Q: The target is a lysozyme inhibitor LprI family protein from Burkholderiaceae: MDLYKQCRDKTTTAQQRTCFPAAVQQSEIELAAAEQDTRADLEELEAVSQGSRALRPVQAFDEAARAFRAFREAERQRVLTSYGSGNGGGLAAAETVIRMNLERADALAEEASTR

The starting antibody Fv is: VH: QVQLVQSGAEVKKPGSSVKVSCKASGGILIADAIGWVRQAPGQGLEWVGSVKPILEKLNYARKFQGRVTITADKSSNIAYMELTSLRFEDTAVYYCARYNVRRRRARRRGGRREPTVWGQGTTVTVSS VL: QSALTQPPSASGSPGQSVTISCTGTYNDIKEMDSVSWYQQHAGKVPKLMIFEVSNRASGVPDRFSGSKSGNTASLTVSGLQAEDEADYYCSSIDFKNHRLVFGGGTKLTVL

Predicted structure:
């Protein structure tokens, strides 16, 4: 399904403007939920294993989360500016952020399923 | 609230194919799966397969692998299920459903899942 | 082998309580945290009664309740009425395979 097609099918400009940001925001909520669950798993790992705690998996996760956000913003800008002064850059950049968020959230959730 | 509207009833001959559509409206379907479930007359509910539309992740029940194709139309917010080489036992009501597939570790304030949403069903009759 | 096991039938007299069990056997659904219950009258489409173990769907009377213990979820129908005679299906989510899983159904008879 095409989430941006759903937004483009709204009949007013105001509805369209609120739909596209809402889709991005929802993808960020999905990412945050997956991150919170993964982080909690790692906190438990540190609580039950002193050897694991010494490796600092929660700190490593937080560093990876920050790096992901930095890369996501850089990629958003790369996509946005690749359209130059033409149409569609804002929509393409939003689609990129949504896909990156959902791919990351799925990857984190899949790790949880194997434990 | 997301609503799912399915295509109309179909009568098909053995050996042919059917393609059922499921149009989502009302909400934004970001992370959920769209799945297909069937019920033959007098029988229970049977999952056929699913797609996560944005990332196009597909899963099929082993029983249907090789005969079923689930797709999502990126331009129209419609998912499809196509079942080929139809047999008499494929006579059933076919439902689409939207459901969350993210495992939750712990409950969060405001973190309760929304219930599975179902389409109205599409009757497929395989008859000579 | 079914991933969710239900008894094939259950019965009770009007006014009594009946409990229908649903037991998960897969690692991916054993926790039973996502169990839903559906009611289906003969010739009708299934109706959602309970979701996420214990939450009643809109319009479902208080006499329907859900719970779980270990890998077994339960639907309890109290104050049994003739209209409760139906098939009842449990369902869970196999998160690894993105699959809706169903029990085989329980025919509830009101005596």
């Amino acid at each position: 399904m095409d989430l941006y097609k759903q937004c483009r099918d709204k009949t007013t400009t105001a509805q369209q403007r609120t739909c596209f940001p809402a889709a991005v925001q929802q993808s960020e909520i999905e990412l945050a939920a997956a991150e919170q669950d993964t982080r909690a798993d790692l906190e438990e790992l540190e609580a039950v294993s002193q050897g694991s705690r010494a490796l600092r998996p929660v700190q490593a996760f937080d560093e990876a989360a920050r790096a992901f956000r930095a890369f996501r913003e850089a990629e958003r800008q790369r996509v946005l500016t690749s359209y130059g002064s033409g149409n569609g850059g804002g929509l393409a950049a939003a689609e990129t952020v949504i896909r990156m968020n959902l791919e990351r959230a799925d990857a984190l959730a899949e790790e949880a399923s194997t434990r | 609230q997301v609503q799912l509207v399915q295509s109309g009833a179909e009568v098909k001959k053995p050996g042919s194919s059917v393609k059922v559509s499921c149009k989502a409206s009302g909400g934004i379907l970001i992370a959920d799966a769209i799945g297909w479930v069937r019920q033959a007359p007098g029988q229970g509910l049977e999952w056929v397969g699913s797609v996560k539309p944005i990332l196009e992740k597909l899963n099929y029940a082993r029983k249907f692998q090789g005969r079923v194709t689930i797709t999502a139309d990126k331009s129209s917010n419609i998912a499809y299920m196509e079942l080929t080489s139809l047999r008499f036992e494929d006579t059933a009501v076919y439902y689409c459903a939207r459901y969350n597939v993210r495992r939750r570790r712990a409950r969060r304030r405001g973190g309760r899942r929304e219930p599975t949403v179902w389409g109205q069903g599409t009757t497929v009759t395989v008859s000579s | 082998q079914s991933a969710l096991t239900q008894p094939p039938s259950a019965s009770g007299s009007p006014g009594q309580s009946v409990t229908i069990s649903c037991t998960g056997t897969y690692n991916d659904i054993k926790e039973m945290d996502s169990v839903s219950w559906y009611q289906q009258h003969a010739g009708k489409v299934p109706k959602l009664m309970i979701f996420e173990v214990s939450n009643r769907a809109s319009g479902v009377p208080d006499r329907f309740s859900g719970s779980k213990s270990g890998n077994t979820a339960s639907l309890t129908v109290s104050g049994l009425q003739a209209e409760d005679e139906a098939d009842y299906y449990c369902s869970s989510i196999d998160f690894k395979n993105h699959r809706l899983v169903f029990g085989g159904g329980t025919k509830l008879t009101v005596l």

A: The structures are computed, and every effect comes from comparing predicted interfaces rather than from measurement.

Q: With each chain numbered sequentially, what does heavy R102W + A106W + R108T do?

A: Predicted affinity decreases, so the starting design remains the parent. In its CDR-H3, heavy Arg102 forms a salt bridge with target Glu30, while heavy Arg108 pairs with target Asp37 and hydrogen-bonds to target Gln36. Heavy Ala106 has no stable contact. The variant cannot be placed reliably on the target, perhaps because it gives up positive charges facing acidic side chains.

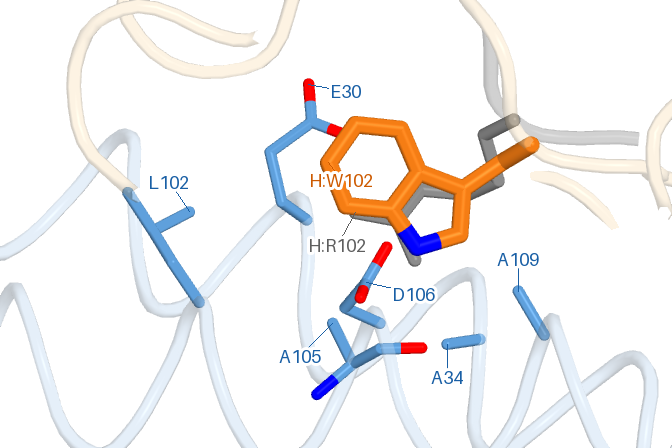
Heavy R102W is shown near target Glu30, Asp106 and Ala109, with the old side chain gray, the new one orange and target residues blue. Dashes in these pictures mark polar contacts in a single prediction; the text goes by what most predictions agree on, which may be fewer bonds.

Q: What about heavy I30P?

A: It is predicted to be strongly deleterious. Heavy Ile30, in CDR-H1, rests against target Leu3, Ala23, Gln26, Ser27 and Leu102, and with proline no dependable binding arrangement emerges. Proline offers less nonpolar reach and restricts the backbone, either of which could spoil that fit.

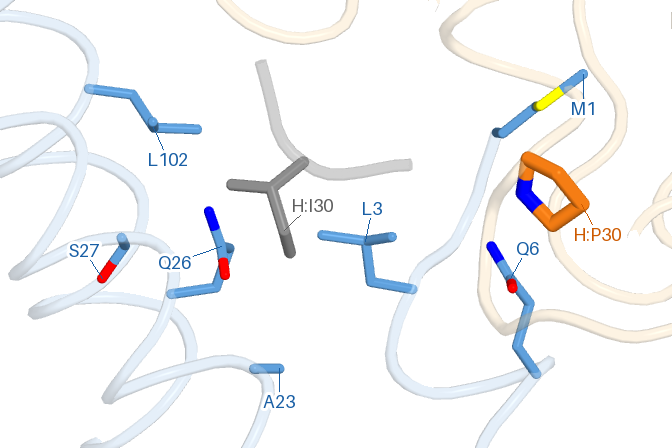
Heavy I30P is laid onto the parent's pose beside target Ala23, Gln26, Ser27 and Leu102.

Q: And heavy V101P?

A: This comes out ahead in the prediction and becomes the parent. Neither residue at this CDR-H3 position keeps contact with the target, but the neighbours change. Heavy Asn100 gains a hydrogen bond to target Glu30, and heavy Arg102 settles against target Ala105 and Asp106. Proline may hold the loop in a useful shape, outweighing the loss of heavy Lys57's salt bridges to target Asp106 and Glu110.

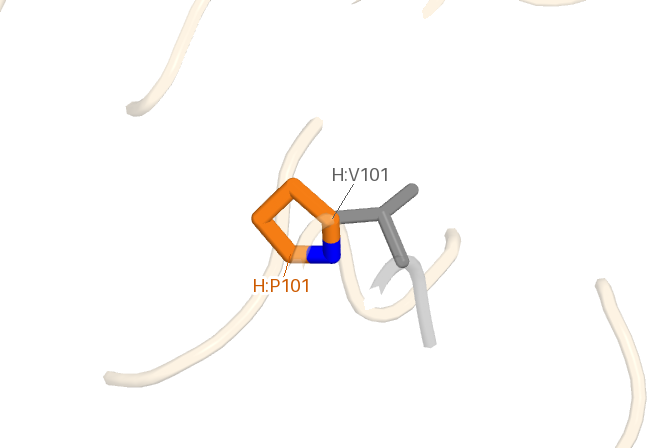
Heavy V101P is shown with no target residue near enough to draw.

Q: How does heavy R103E + heavy R108A + light E31G fare?

A: It is a much poorer predicted binder, and is dropped. In the parent, heavy Arg103 grazes target Asp37, Ala109, Ala112 and Ser113, heavy Arg108 lies against target Gln36, and light Glu31 has no lasting contact. The variant's placement is uncertain. Making CDR-H3 less positive beside an acidic surface is a plausible cause, though no replacement is isolated.

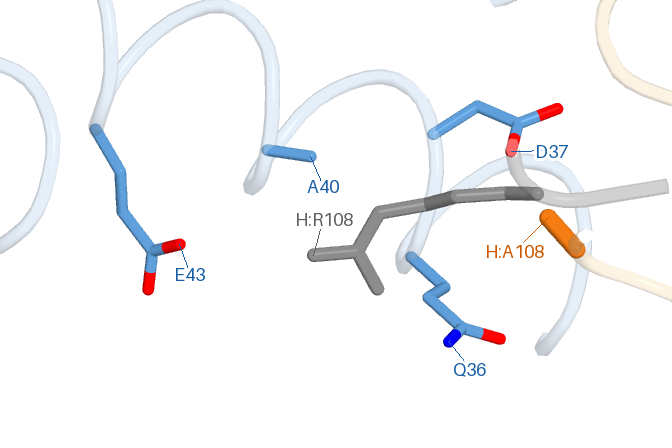
Heavy R108A is shown with target Gln36, Asp37, Ala40 and Glu43.

Q: What happens with heavy I30L + A31I + K52R?

A: Predicted affinity increases, and all three are carried forward. The binder shifts, and heavy Ile31 covers target Gln26, Ser27 and Leu102, whereas alanine touched target Glu30. Heavy position 30 leaves target Ala23, Gln26 and Ser27 for Tyr4. In CDR-H2, heavy Arg52 keeps lysine's salt bridge to target Asp106, and heavy Ile54 gains packing against target Ile98 and Arg99. Better nonpolar coverage may offset heavy Asp32 approaching the like-charged target Glu30, but the credit belongs to the group.

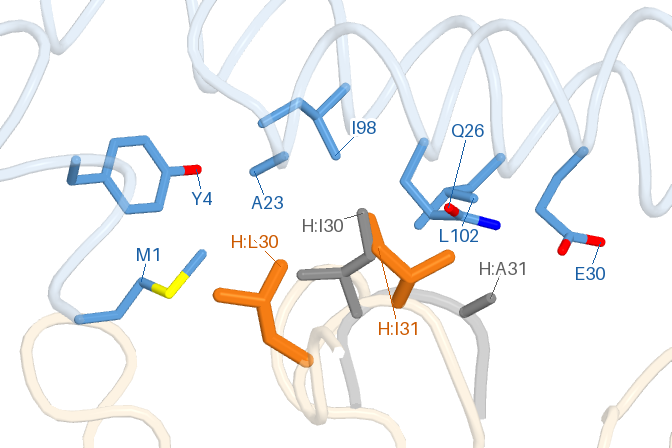
Heavy I30L + A31I is shown with target Tyr4, Gln26, Glu30 and Leu102.

Q: What of heavy I34V + heavy R113K + light K30G?

A: The step is predicted to be harmful, so the parent stays. None of these positions holds a target contact before or after, which suggests an indirect effect. Heavy Arg102 loses its salt bridge to target Asp106 and its packing there and at target Ala105, while heavy Glu114 moves near target Glu30, where the charges may repel.

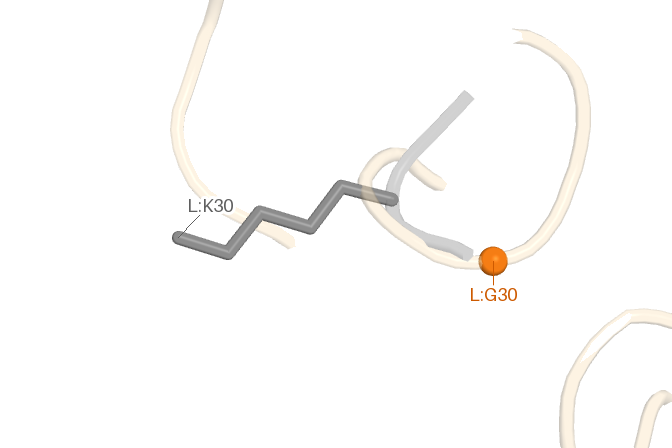
Light K30G is shown with the parent laid onto the new pose and no target residue within drawing range.

Q: How about heavy L30Y + I54W + R102L?

A: Predicted affinity decreases sharply. In the parent, heavy Leu30 touches target Tyr4, heavy Ile54 fits against target Ile98, Arg99 and Leu102, and heavy Arg102 bridges target Glu30 and Asp106. The variant has no trustworthy docked structure. Leucine cannot make those salt bridges, and the aromatic rings may be too bulky, but the effects cannot be separated.

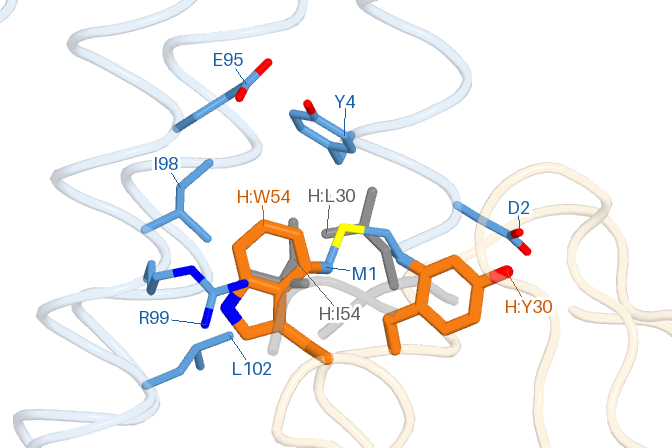
Heavy I54W + L30Y is shown with target Tyr4, Ile98, Arg99 and Leu102.

Q: What does heavy I28V + I31Q + R105Q give?

A: It comes out far behind in the prediction. The parent's heavy Ile28 lies against target Leu3, Ala22, Ala23 and Gln26, and heavy Ile31 against target Gln26, Ser27 and Leu102. Heavy Arg105 makes a backbone hydrogen bond to target Asp37 and a salt bridge to target Asp41. The new contacts are unresolved, though reduced hydrophobic packing and the lost charge could both contribute.

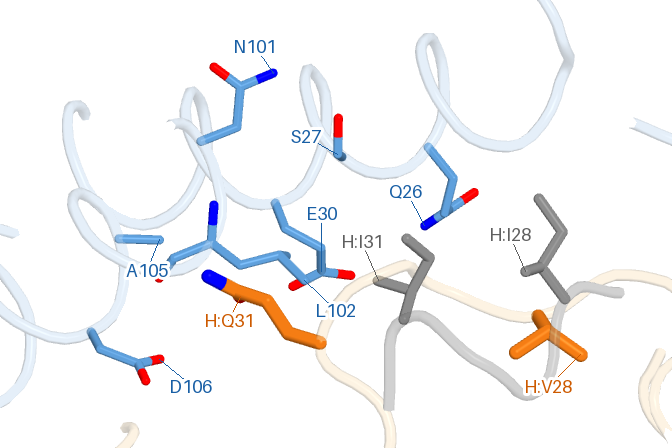
Heavy I31Q + I28V is laid onto the parent's pose near target Gln26, Ser27 and Leu102.

Q: And heavy I54Y + N100L + R102Y?

A: This is predicted to be very harmful. The binder moves, with heavy Tyr54 touching target Met1 and Leu102 but no longer Ile98 or Arg99. Heavy Leu100 loses asparagine's faint contact with target Glu30. Heavy Tyr102 hydrogen-bonds to target Asp106, replacing arginine's salt bridges, and heavy Lys74 loses its bridge to target Glu95. Heavy Leu30 gains packing against target Gln26, Ser27 and Leu102, apparently too little to compensate.

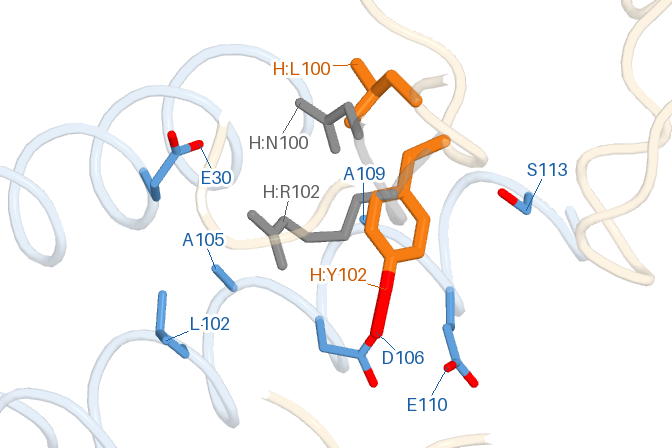
Heavy R102Y + N100L is shown with target Glu30, Asp106 and Ala109.

Q: What does heavy R102K do alone?

A: It makes a far poorer predicted binder, with no reliably defined position on the target. Heavy Arg102 spans target Glu30 and Asp106 while lying against target Ala105 and Ala109. Since lysine keeps the charge, the site probably needs arginine's broad, flat guanidinium group, which can donate hydrogen bonds in several directions. That also fits the steps with tryptophan, leucine and tyrosine here.

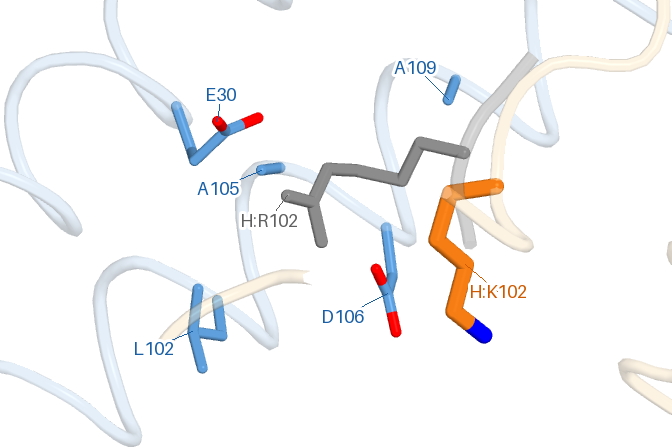
Heavy R102K is laid onto the parent's pose beside target Glu30, Ala105, Asp106 and Ala109.

Q: How does heavy R52K + heavy I54L + light K30E compare?

A: Predicted affinity decreases greatly, and the parent is retained. Heavy Lys52 still pairs with target Asp106, and light position 30 has no steady contact either way. Heavy Leu54 still touches target Ile98, but trades packing against target Arg99 and Leu102 for a backbone hydrogen bond to that arginine. Packing is also lost between heavy Leu55 and target Arg99, and between heavy Arg102 and target Asp106. These modest changes only partly explain so large a drop.

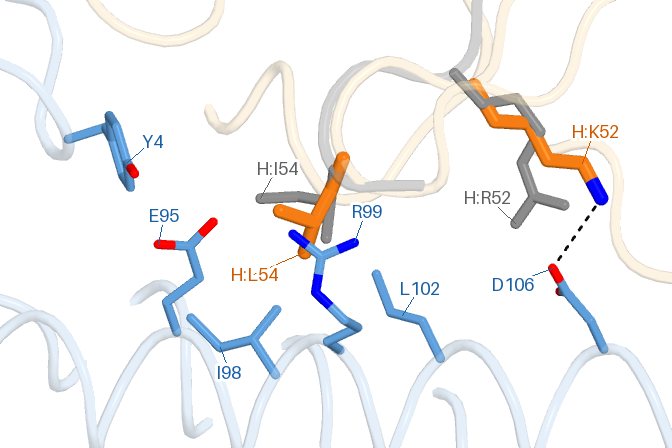
Heavy I54L + R52K is shown with target Ile98, Arg99, Leu102 and Asp106.

Q: What about heavy I28T + L29I + P115R?

A: The step is predicted to be beneficial and gives the new parent. Heavy Arg115, in CDR-H3, forms a salt bridge with target Glu30, where proline had no stable contact. Heavy Thr28 gives up isoleucine's packing, and heavy position 29 stays out of contact. As the binder shifts, heavy Leu30 meets target Phe20, heavy Ile31 reaches target Glu30, and heavy Ile54 exchanges target Leu102 for Glu95. The new bridge is an attractive explanation, but is not tested alone.

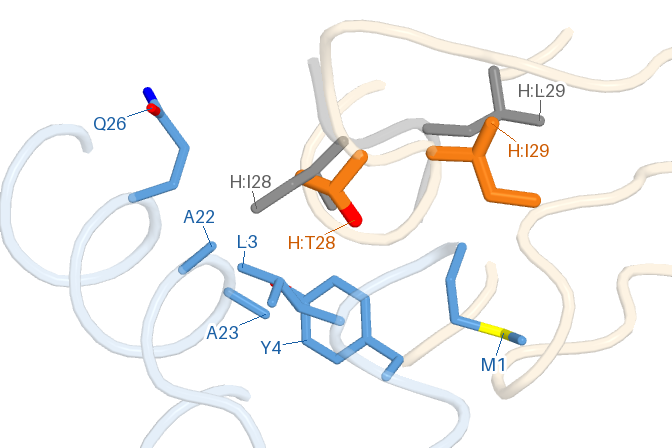
Heavy I28T + L29I is shown with target Leu3, Ala22, Ala23 and Gln26.

Q: What is the effect of heavy I31Y?

A: It comes out behind in the prediction. Tyrosine keeps isoleucine's contacts with target Gln26, Ser27, Glu30 and Leu102, and adds a hydrogen bond to the backbone of target Ala23. However, the binder moves. Heavy Leu30 leaves target Phe20, and heavy Ile54 loses packing against target Glu95 and Arg99, though it gains target Leu102 and a backbone hydrogen bond to target Arg99. Accommodating the ring may cost more than the new contacts return.

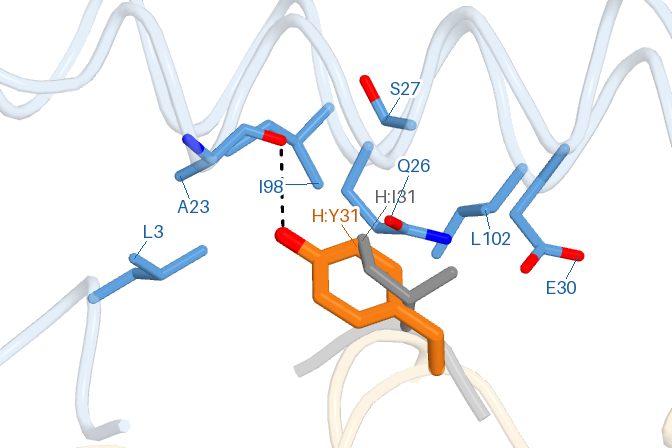
Heavy I31Y is shown with target Ala23, Gln26, Ser27, Glu30 and Leu102.

Q: And heavy L30F?

A: It is predicted to be deleterious and is not kept. Heavy Leu30 rests against target Phe20, whereas phenylalanine only brushes target Ala23. Light Lys30 also loses a hydrogen bond to the backbone of target Ala112. Despite some packing gained elsewhere, the rigid ring seems to suit this spot less well.

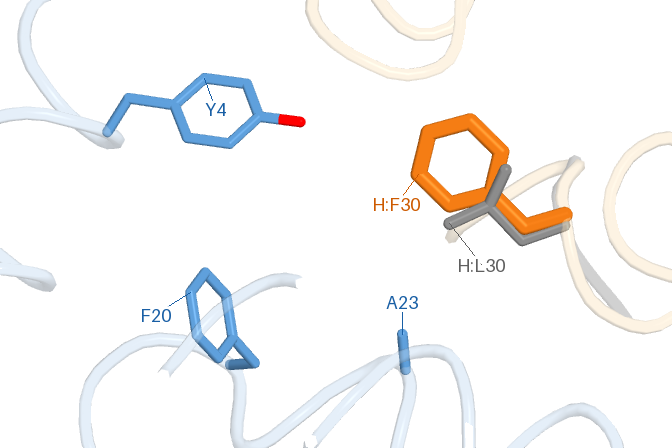
Heavy L30F is shown with target Tyr4, Phe20 and Ala23.

Q: Which design is best overall?

A: The one carrying heavy I28T + L29I + I30L + A31I + K52R + V101P + P115R. It is a far better predicted binder than the start, and its interface is modelled with confidence: VH: QVQLVQSGAEVKKPGSSVKVSCKASGGTILIDAIGWVRQAPGQGLEWVGSVRPILEKLNYARKFQGRVTITADKSSNIAYMELTSLRFEDTAVYYCARYNPRRRRARRRGGRRERTVWGQGTTVTVSS VL: QSALTQPPSASGSPGQSVTISCTGTYNDIKEMDSVSWYQQHAGKVPKLMIFEVSNRASGVPDRFSGSKSGNTASLTVSGLQAEDEADYYCSSIDFKNHRLVFGGGTKLTVL

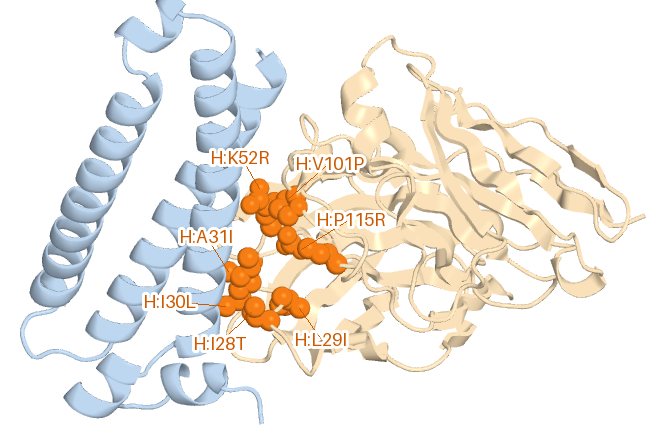
The whole final complex is shown with the target pale blue, the binder pale orange and side chains that differ from the start as orange spheres.

Q: What does this target want from a binder?

A: The predictions favor arginines facing its acidic helices. The clearest case is heavy Arg102, between target Glu30 and Asp106, which also pair with heavy Arg115 and Arg52 respectively. Heavy Arg104 pairs with target Asp37, and heavy Arg105 with target Asp41 and Glu44. Proline is favored at heavy position 101, probably for loop shape.

Beside these charges, the predictions favor medium-sized aliphatic side chains: heavy Leu30 against target Phe20, heavy Ile31 against target Gln26, Ser27 and Leu102, and heavy Ile54 and Leu55 along the helix bearing target Ile98 and Arg99.

They disfavor replacing heavy Arg102, even with lysine, as well as proline or phenylalanine at heavy position 30 and tyrosine at heavy position 31. Removing other CDR-H3 arginines or changing heavy Ile54 also looks risky, though that evidence comes only from combined replacements.